# Designing a minibinder against thioredoxin

The target is thioredoxin from Bacillales, a member of a family of small redox proteins.

Target sequence: MQSIKNEETFYEFINSGDPVIVKFHADWCPDCRRMDMFIDDIMAEYNQFKWYDVNKDELPALAEKYDVMGIPSLLVFKDGEKIAHLHSANAKTPEQVTEFLGSL

Starting binder, 81 residues: SESFEEELQYFEYLISYYFYEAVQRIRRNGIKISFKMWDIIFKEMDELIEKAKELLKTKPVEEIEKIIEKEYEEWLEKVLN

Here is the predicted structure of the unmutated complex.
Amino acid sequence: MQSIKNEETFYEFINSGDPVIVKFHADWCPDCRRMDMFIDDIMAEYNQFKWYDVNKDELPALAEKYDVMGIPSLLVFKDGEKIAHLHSANAKTPEQVTEFLGSL
Amino acid sequence: SESFEEELQYFEYLISYYFYEAVQRIRRNGIKISFKMWDIIFKEMDELIEKAKELLKTKPVEEIEKIIEKEYEEWLEKVLN
Repeated sequence: MQSIKNEETFYEFINSGDPVIVKFHADWCPDCRRMDMFIDDIMAEYNQFKWYDVNKDELPALAEKYDVMGIPSLLVFKDGEKIAHLHSANAKTPEQVTEFLGSL
Repeated sequence: SESFEEELQYFEYLISYYFYEAVQRIRRNGIKISFKMWDIIFKEMDELIEKAKELLKTKPVEEIEKIIEKEYEEWLEKVLN
């Protein structure tokens, strides 16, 4: 999963024309580690999306702009617009994540 | 010394690291992790976190670390064998 390190790159990727998933996380985050245990298998299954991550502490303006309240969160973008948002409270198991992605 | 909240956060971080390592060991043993197996793994992780939270009311961090490590190792041995 490619890490986004600045806002310019973020806006380039979400405007690429591909459907994009961005995972928001932080370095000290037990729930983020919980997701990291299973997320690679899901990325392989849902590879029609371009997957990126953003460290919320490195890029706080993005987290604020897109209403990222808890971590980890998965945000789905199409043509520069956020079209779906999986909040951290609903991102605890691979079943929850795959149900979210399947509903897109 | 650290506050209760800081010590609980430390154990949440420590225990999540143990279970990250457990997942790697389960995979290295050739065991495929189904949704049911994920539920078992995450249930045990959450139970150990809750146990650390309860023990923090009466015990120092170093004693709790030993208790958590021992229970984790015993659980993982049962999973692998």

The site runs from the target's loop residues Trp28 and Cys29 along a helical stretch from Pro30 to Asp41, and includes a second patch from Lys92 to Thr98. The binder meets it with its first two helices. All structures and changes in binding here are computed predictions, not measurements.

## The first helix at Trp28 and Pro30

The first trial changes binder Tyr10 to Phe, Glu12 to Asp and Phe35 to Val. On the target, Tyr10 grazes Trp28, Glu12 rests on Pro30, and Phe35 covers Pro94 and Glu95. The design ranks far worse and is dropped. Asp12 gains a salt bridge to target Arg33, but Phe10 makes no lasting contact and Val35 misses Pro94. No single replacement can be blamed.

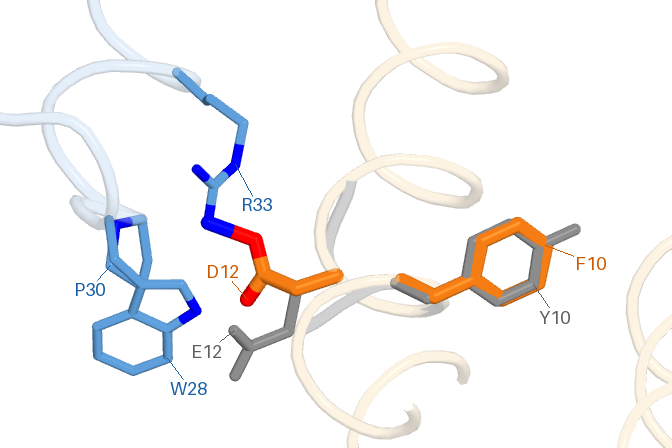
Glu12 to Asp and Tyr10 to Phe near Trp28, Pro30 and Arg33, with the old binder laid onto the new pose, old side chains gray, new ones orange and target residues blue. The close-ups each come from a single predicted structure, whose polar contacts are dashed; a bond that most other predictions lack is treated as absent in the text.

Next, binder Glu12, which lies against target Pro30, changes to Asp alone. This ranks better and becomes the best design so far. Asp12 keeps Pro30, adds target Trp28 and forms a salt bridge with Arg33, so the shorter acid probably places its charge more favorably. The earlier loss now points to the replacements at 10 and 35.

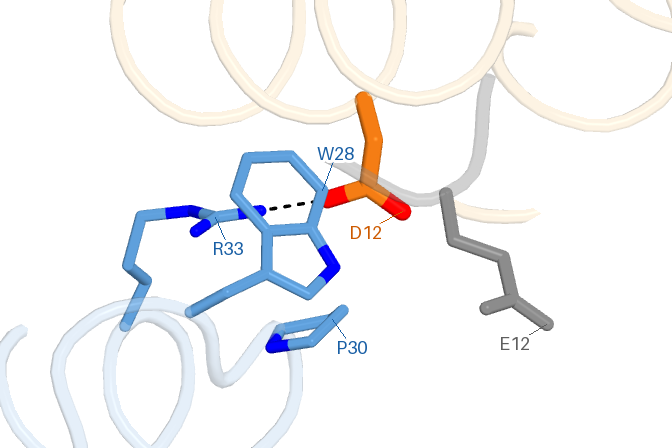
Glu12 to Asp, with target Trp28, Pro30 and Arg33.

Three binder replacements follow: Gln9 to Asn, Asp12 to Ala and Ser16 to Ala. Gln9 touches target Trp28, Asp12 has the contacts just described, and Ser16 hydrogen-bonds to target Arg33. The combination ranks better and is carried forward. Asn9 hydrogen-bonds to the Trp28 backbone and touches Pro30, Ala12 sits on Pro30, and Ala16 on Arg33. Binder Tyr13 also reaches target Cys29 and Pro30. Smaller side chains may seat the helix more closely, offsetting the lost salt bridge, but the credit belongs to the group.

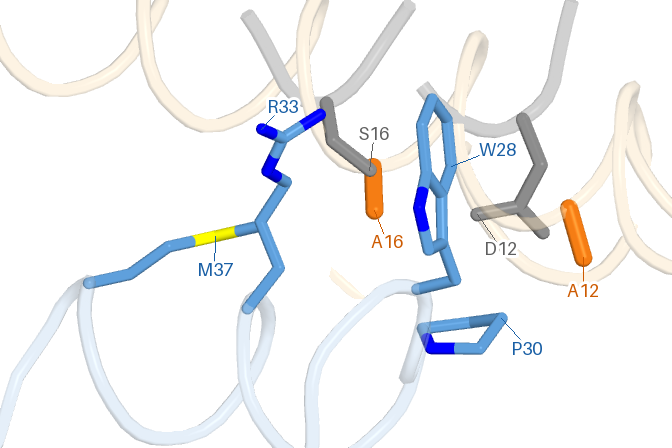
Asp12 to Ala and Ser16 to Ala, with target Trp28, Pro30, Arg33 and Met37.

## Around Met37 and Phe38

Binder Tyr20, which leans on target Asp36 and Met37, changes to Asn. The result ranks far worse. Asn20 still touches Met37 and hydrogen-bonds to the target backbone at Arg33, but Asp36 is lost, as are binder Asn9's contacts. The broad ring may help steady the whole helix.

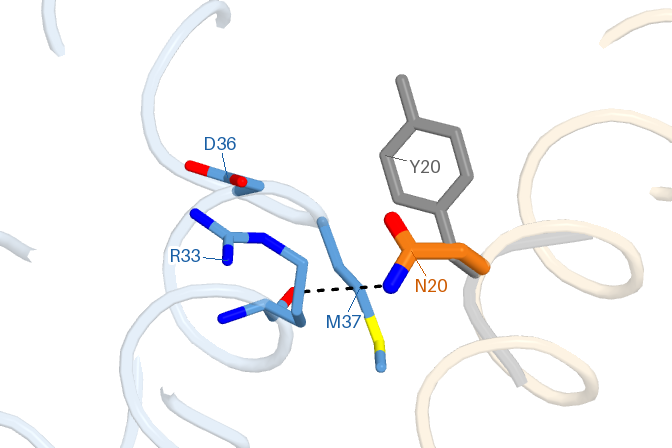
Tyr20 to Asn, with target Arg33, Asp36 and Met37.

Binder Phe19 also lies against target Met37, and this trial changes it to Ile. The ranking is about the same, so Phe stays. Ile19 keeps the contact, suggesting that a nonpolar side chain can serve without being aromatic.

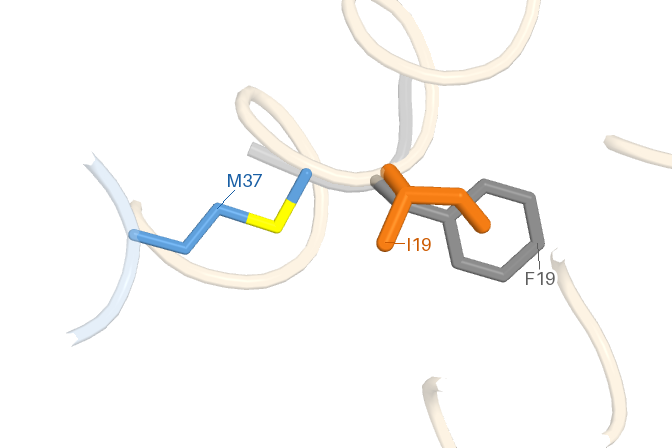
Phe19 to Ile, with target Met37.

The same binder Phe19, on target Met37, then changes to Glu. This design ranks far worse. Glu19 touches Met37 and forms a salt bridge with target Arg34, yet binder Asn9 and Ala12 lose their hold around Pro30. Placing a charge against methionine probably costs more than the ion pair returns.

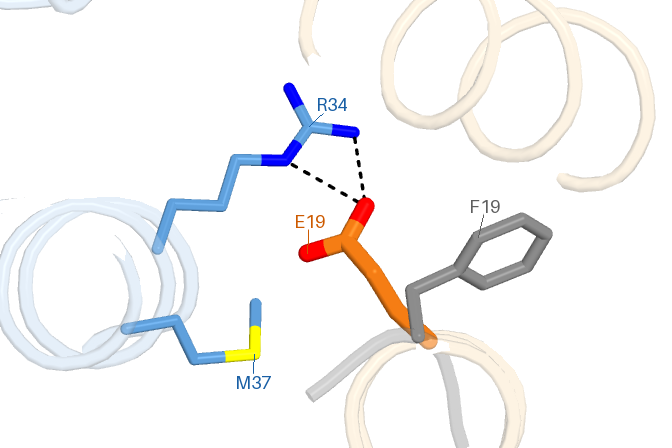
Phe19 to Glu, with target Arg34 and Met37.

On the second helix, binder Phe42 nestles among target Arg34, Met37, Phe38 and Thr93. Changing it to Tyr ranks far worse. The complex cannot be placed reliably, leaving no contacts to interpret. The added hydroxyl may lack room or a hydrogen-bonding partner.

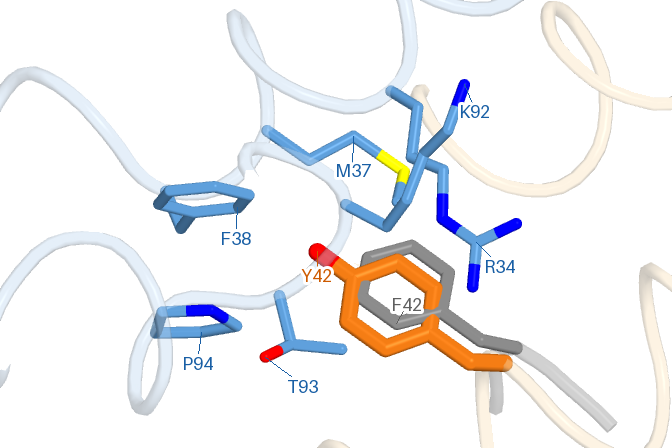
Phe42 to Tyr, with target Arg34, Met37, Phe38 and Lys92 to Pro94.

## The Trp28 loop and its neighbors

Binder Asn9, which bonds to the backbone of target Trp28 and touches Pro30, changes to Ser. The design ranks worse. Ser9 has no consistent target contact and is probably too short to reach the loop.

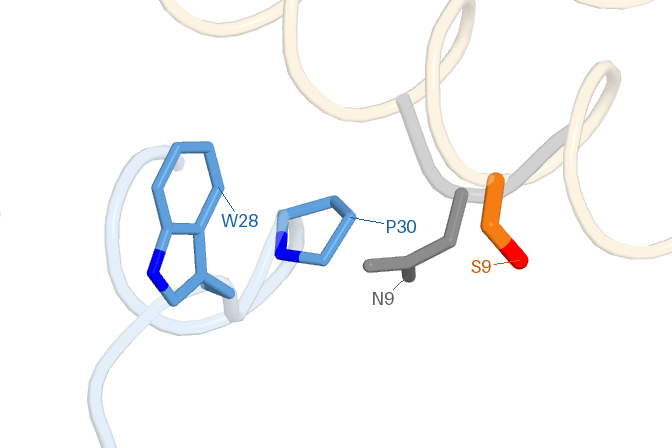
Asn9 to Ser, with target Trp28 and Pro30.

Another trial combines binder Ala12 to Met, Tyr13 to Glu and Tyr20 to Ile. On the target, Ala12 touches Pro30, Tyr13 spans Trp28 to Pro30 and bonds to Arg33, and Tyr20 covers Asp36 and Met37. Together they rank far worse. Met12 keeps Pro30 and Glu13 forms a salt bridge with Arg33, but Glu13 misses Cys29 and Pro30, while Ile20 misses Asp36. Both lost aromatic packing and added bulk at 12 could contribute.

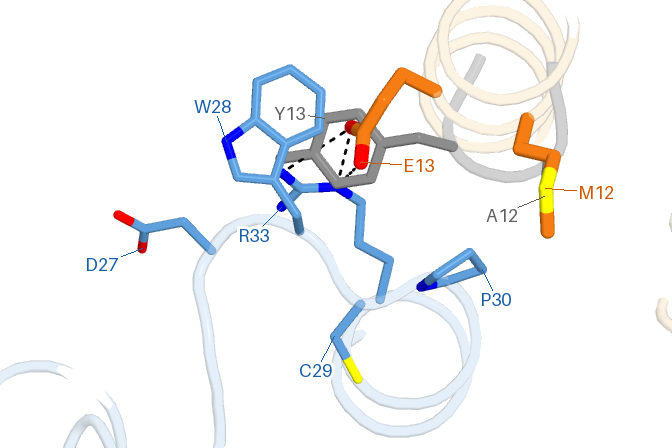
Tyr13 to Glu and Ala12 to Met, with target Asp27 to Pro30 and Arg33.

Binder Ala12, on target Pro30, now changes to Gln by itself. This ranks far worse. Gln12 retains Pro30, but binder Asn9 leaves the loop and Tyr13 loses target Cys29. The longer side chain may hold this end of the helix away.

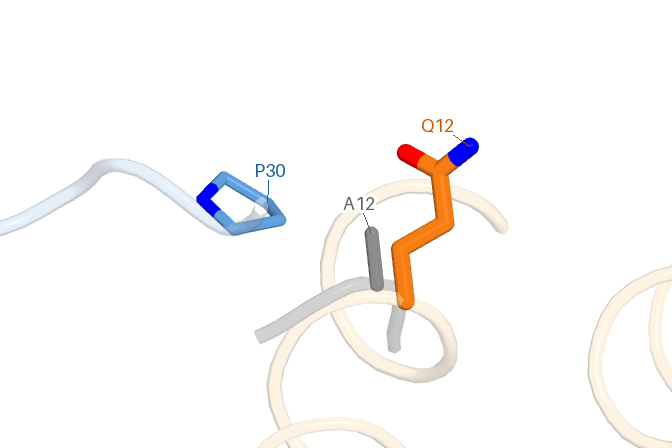
Ala12 to Gln, with target Pro30.

Changing binder Ala12 to Trp puts a large ring at the same contact with target Pro30. It also ranks far worse. Trp12 touches Pro30, and the same neighboring contacts disappear as with Gln. Together with Asp outranking Glu, this suggests that size matters more than polarity here.

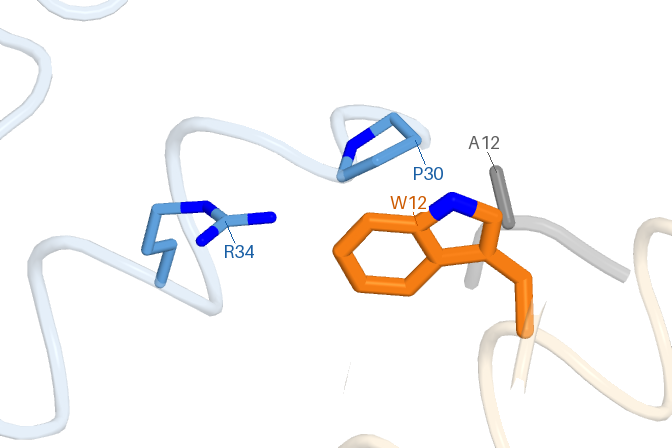
Ala12 to Trp, with target Pro30 and Arg34.

## Across both helices

Binder Tyr13 changes to Phe, Asp39 to Glu and Phe42 to Tyr. Tyr13 covers the target's Trp28 loop and Arg33, Asp39 brushes target Thr93, and Phe42 occupies the hollow by target Met37 and Phe38. The trio ranks far worse, and no dependable pose emerges. Tyr42 does this alone, so little can be learned about the other two replacements.

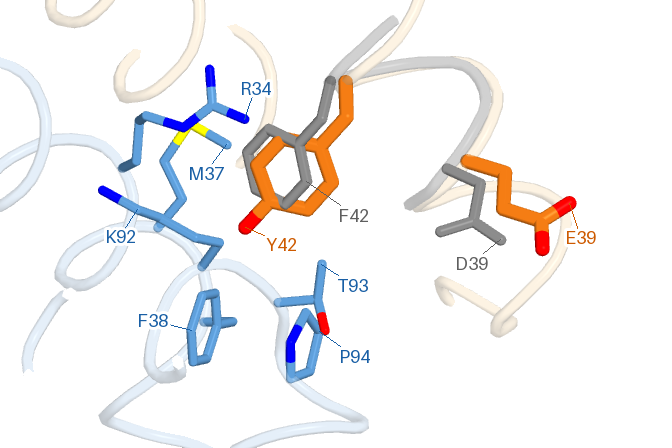
Phe42 to Tyr and Asp39 to Glu, with target Arg34, Met37, Phe38 and Lys92 to Pro94.

The next combination is binder Tyr13 to Glu, Gln24 to Glu and Phe35 to Lys. Tyr13 has the same broad footprint, Gln24 has no regular partner, and Phe35 lies over target Pro94 and Glu95. The result ranks far worse. Glu13 keeps target Trp28 and pairs with Arg33 but gives up Cys29 and Pro30. Lys35 touches only Glu95, and Glu24 stays uninvolved. Losing the rings is a plausible cause, though the effects cannot be separated.

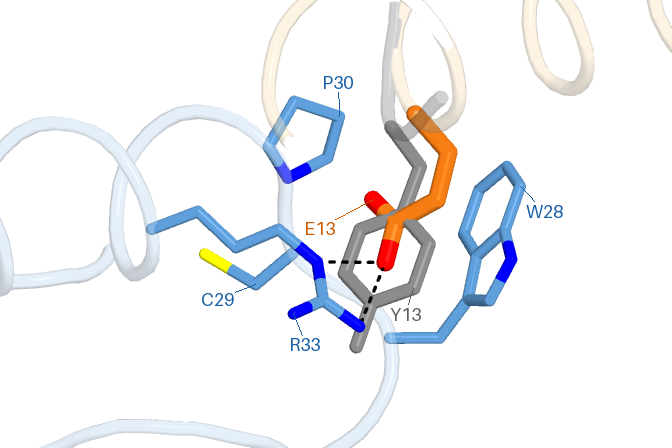
Tyr13 to Glu, with target Trp28, Cys29, Pro30 and Arg33.

## The arginines at 33 and 34

Binder Tyr17, resting against target Arg33, changes to Glu. This ranks better and becomes the best design so far. Glu17 forms a salt bridge with Arg33, which now touches binder Tyr20 and parts from Tyr13. Position 17 seems able to supply a complementary charge without disturbing the packing on the loop.

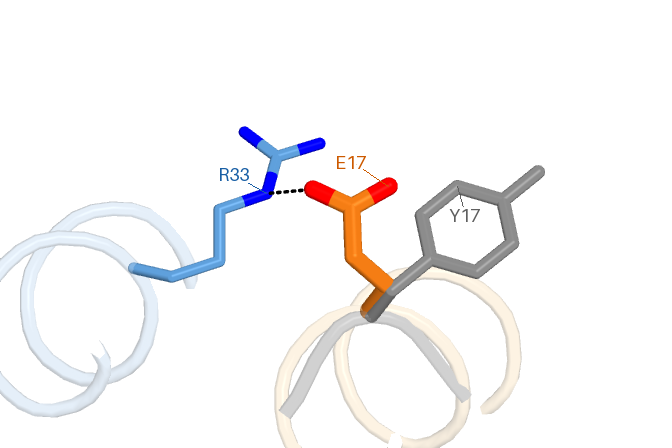
Tyr17 to Glu, with target Arg33.

Binder Met45, in contact with target Arg34, changes to Leu. The ranking hardly moves, and Met is kept. Leu45 only skims Arg34 and Met37, which suggests that close packing here adds little.

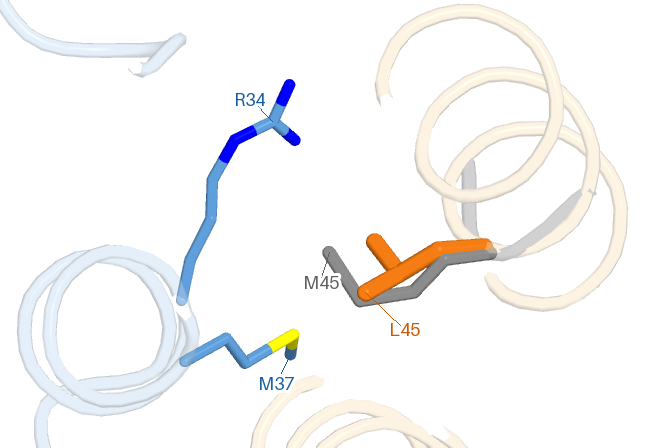
Met45 to Leu, with target Arg34 and Met37.

Binder Phe42, surrounded by target Arg34, Met37, Phe38 and Thr93, changes to Ser. This design ranks far worse. Ser42 hydrogen-bonds to Arg34 but makes none of the ring's packing contacts, and binder Asp39 comes near the similarly charged target Glu95. An unfilled hydrophobic hollow is the likely main cost.

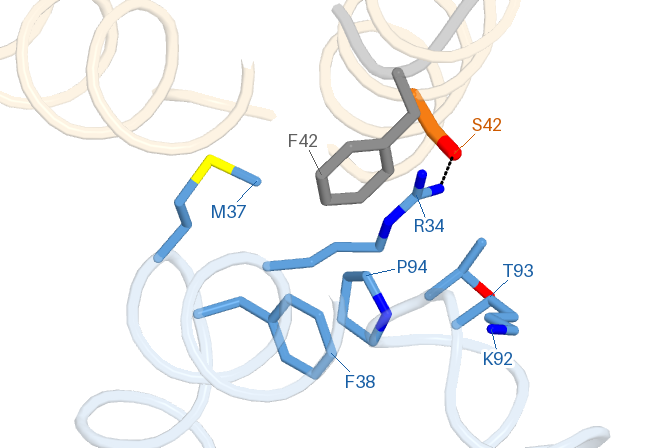
Phe42 to Ser, with target Arg34, Met37, Phe38 and Lys92 to Pro94.

## What this target wants

The best design overall carries Gln9 to Asn, Glu12 to Ala, Ser16 to Ala and Tyr17 to Glu. It ranks far better than the start, and its interface is predicted with confidence.

Final sequence: SESFEEELNYFAYLIAEYFYEAVQRIRRNGIKISFKMWDIIFKEMDELIEKAKELLKTKPVEEIEKIIEKEYEEWLEKVLN

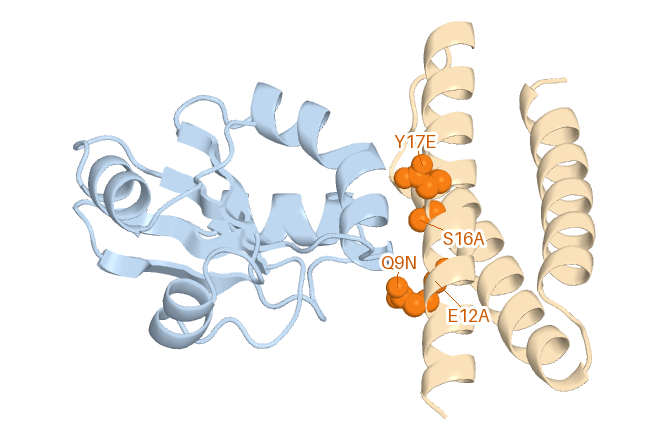
The final complex, with the target pale blue, the binder pale orange and side chains that differ from the start as orange spheres.

The predictions favor a close fit at target Trp28 and Pro30, with binder Asn9 reaching the loop backbone and a small residue at 12. Tyr13 and Ala16 accompany that fit, though neither is tested alone.

Around target Met37 and Phe38, they favor binder Phe42, the ring of Tyr20 and a nonpolar residue such as Phe or Ile at 19. Binder Val23 and Trp38 also pack here and Phe35 covers target Pro94, but their individual worth is unresolved. Position 45 accepts Met or Leu.

Charge is favored at binder Glu17, facing target Arg33. Binder Arg27 and Asp46, never varied, pair with target Asp41 and Arg34. The predictions argue against bulk at 12, Ser at 9, Tyr or Ser at 42, and giving up the hydrophobic packing at 19 or 20 for a salt bridge or hydrogen bond.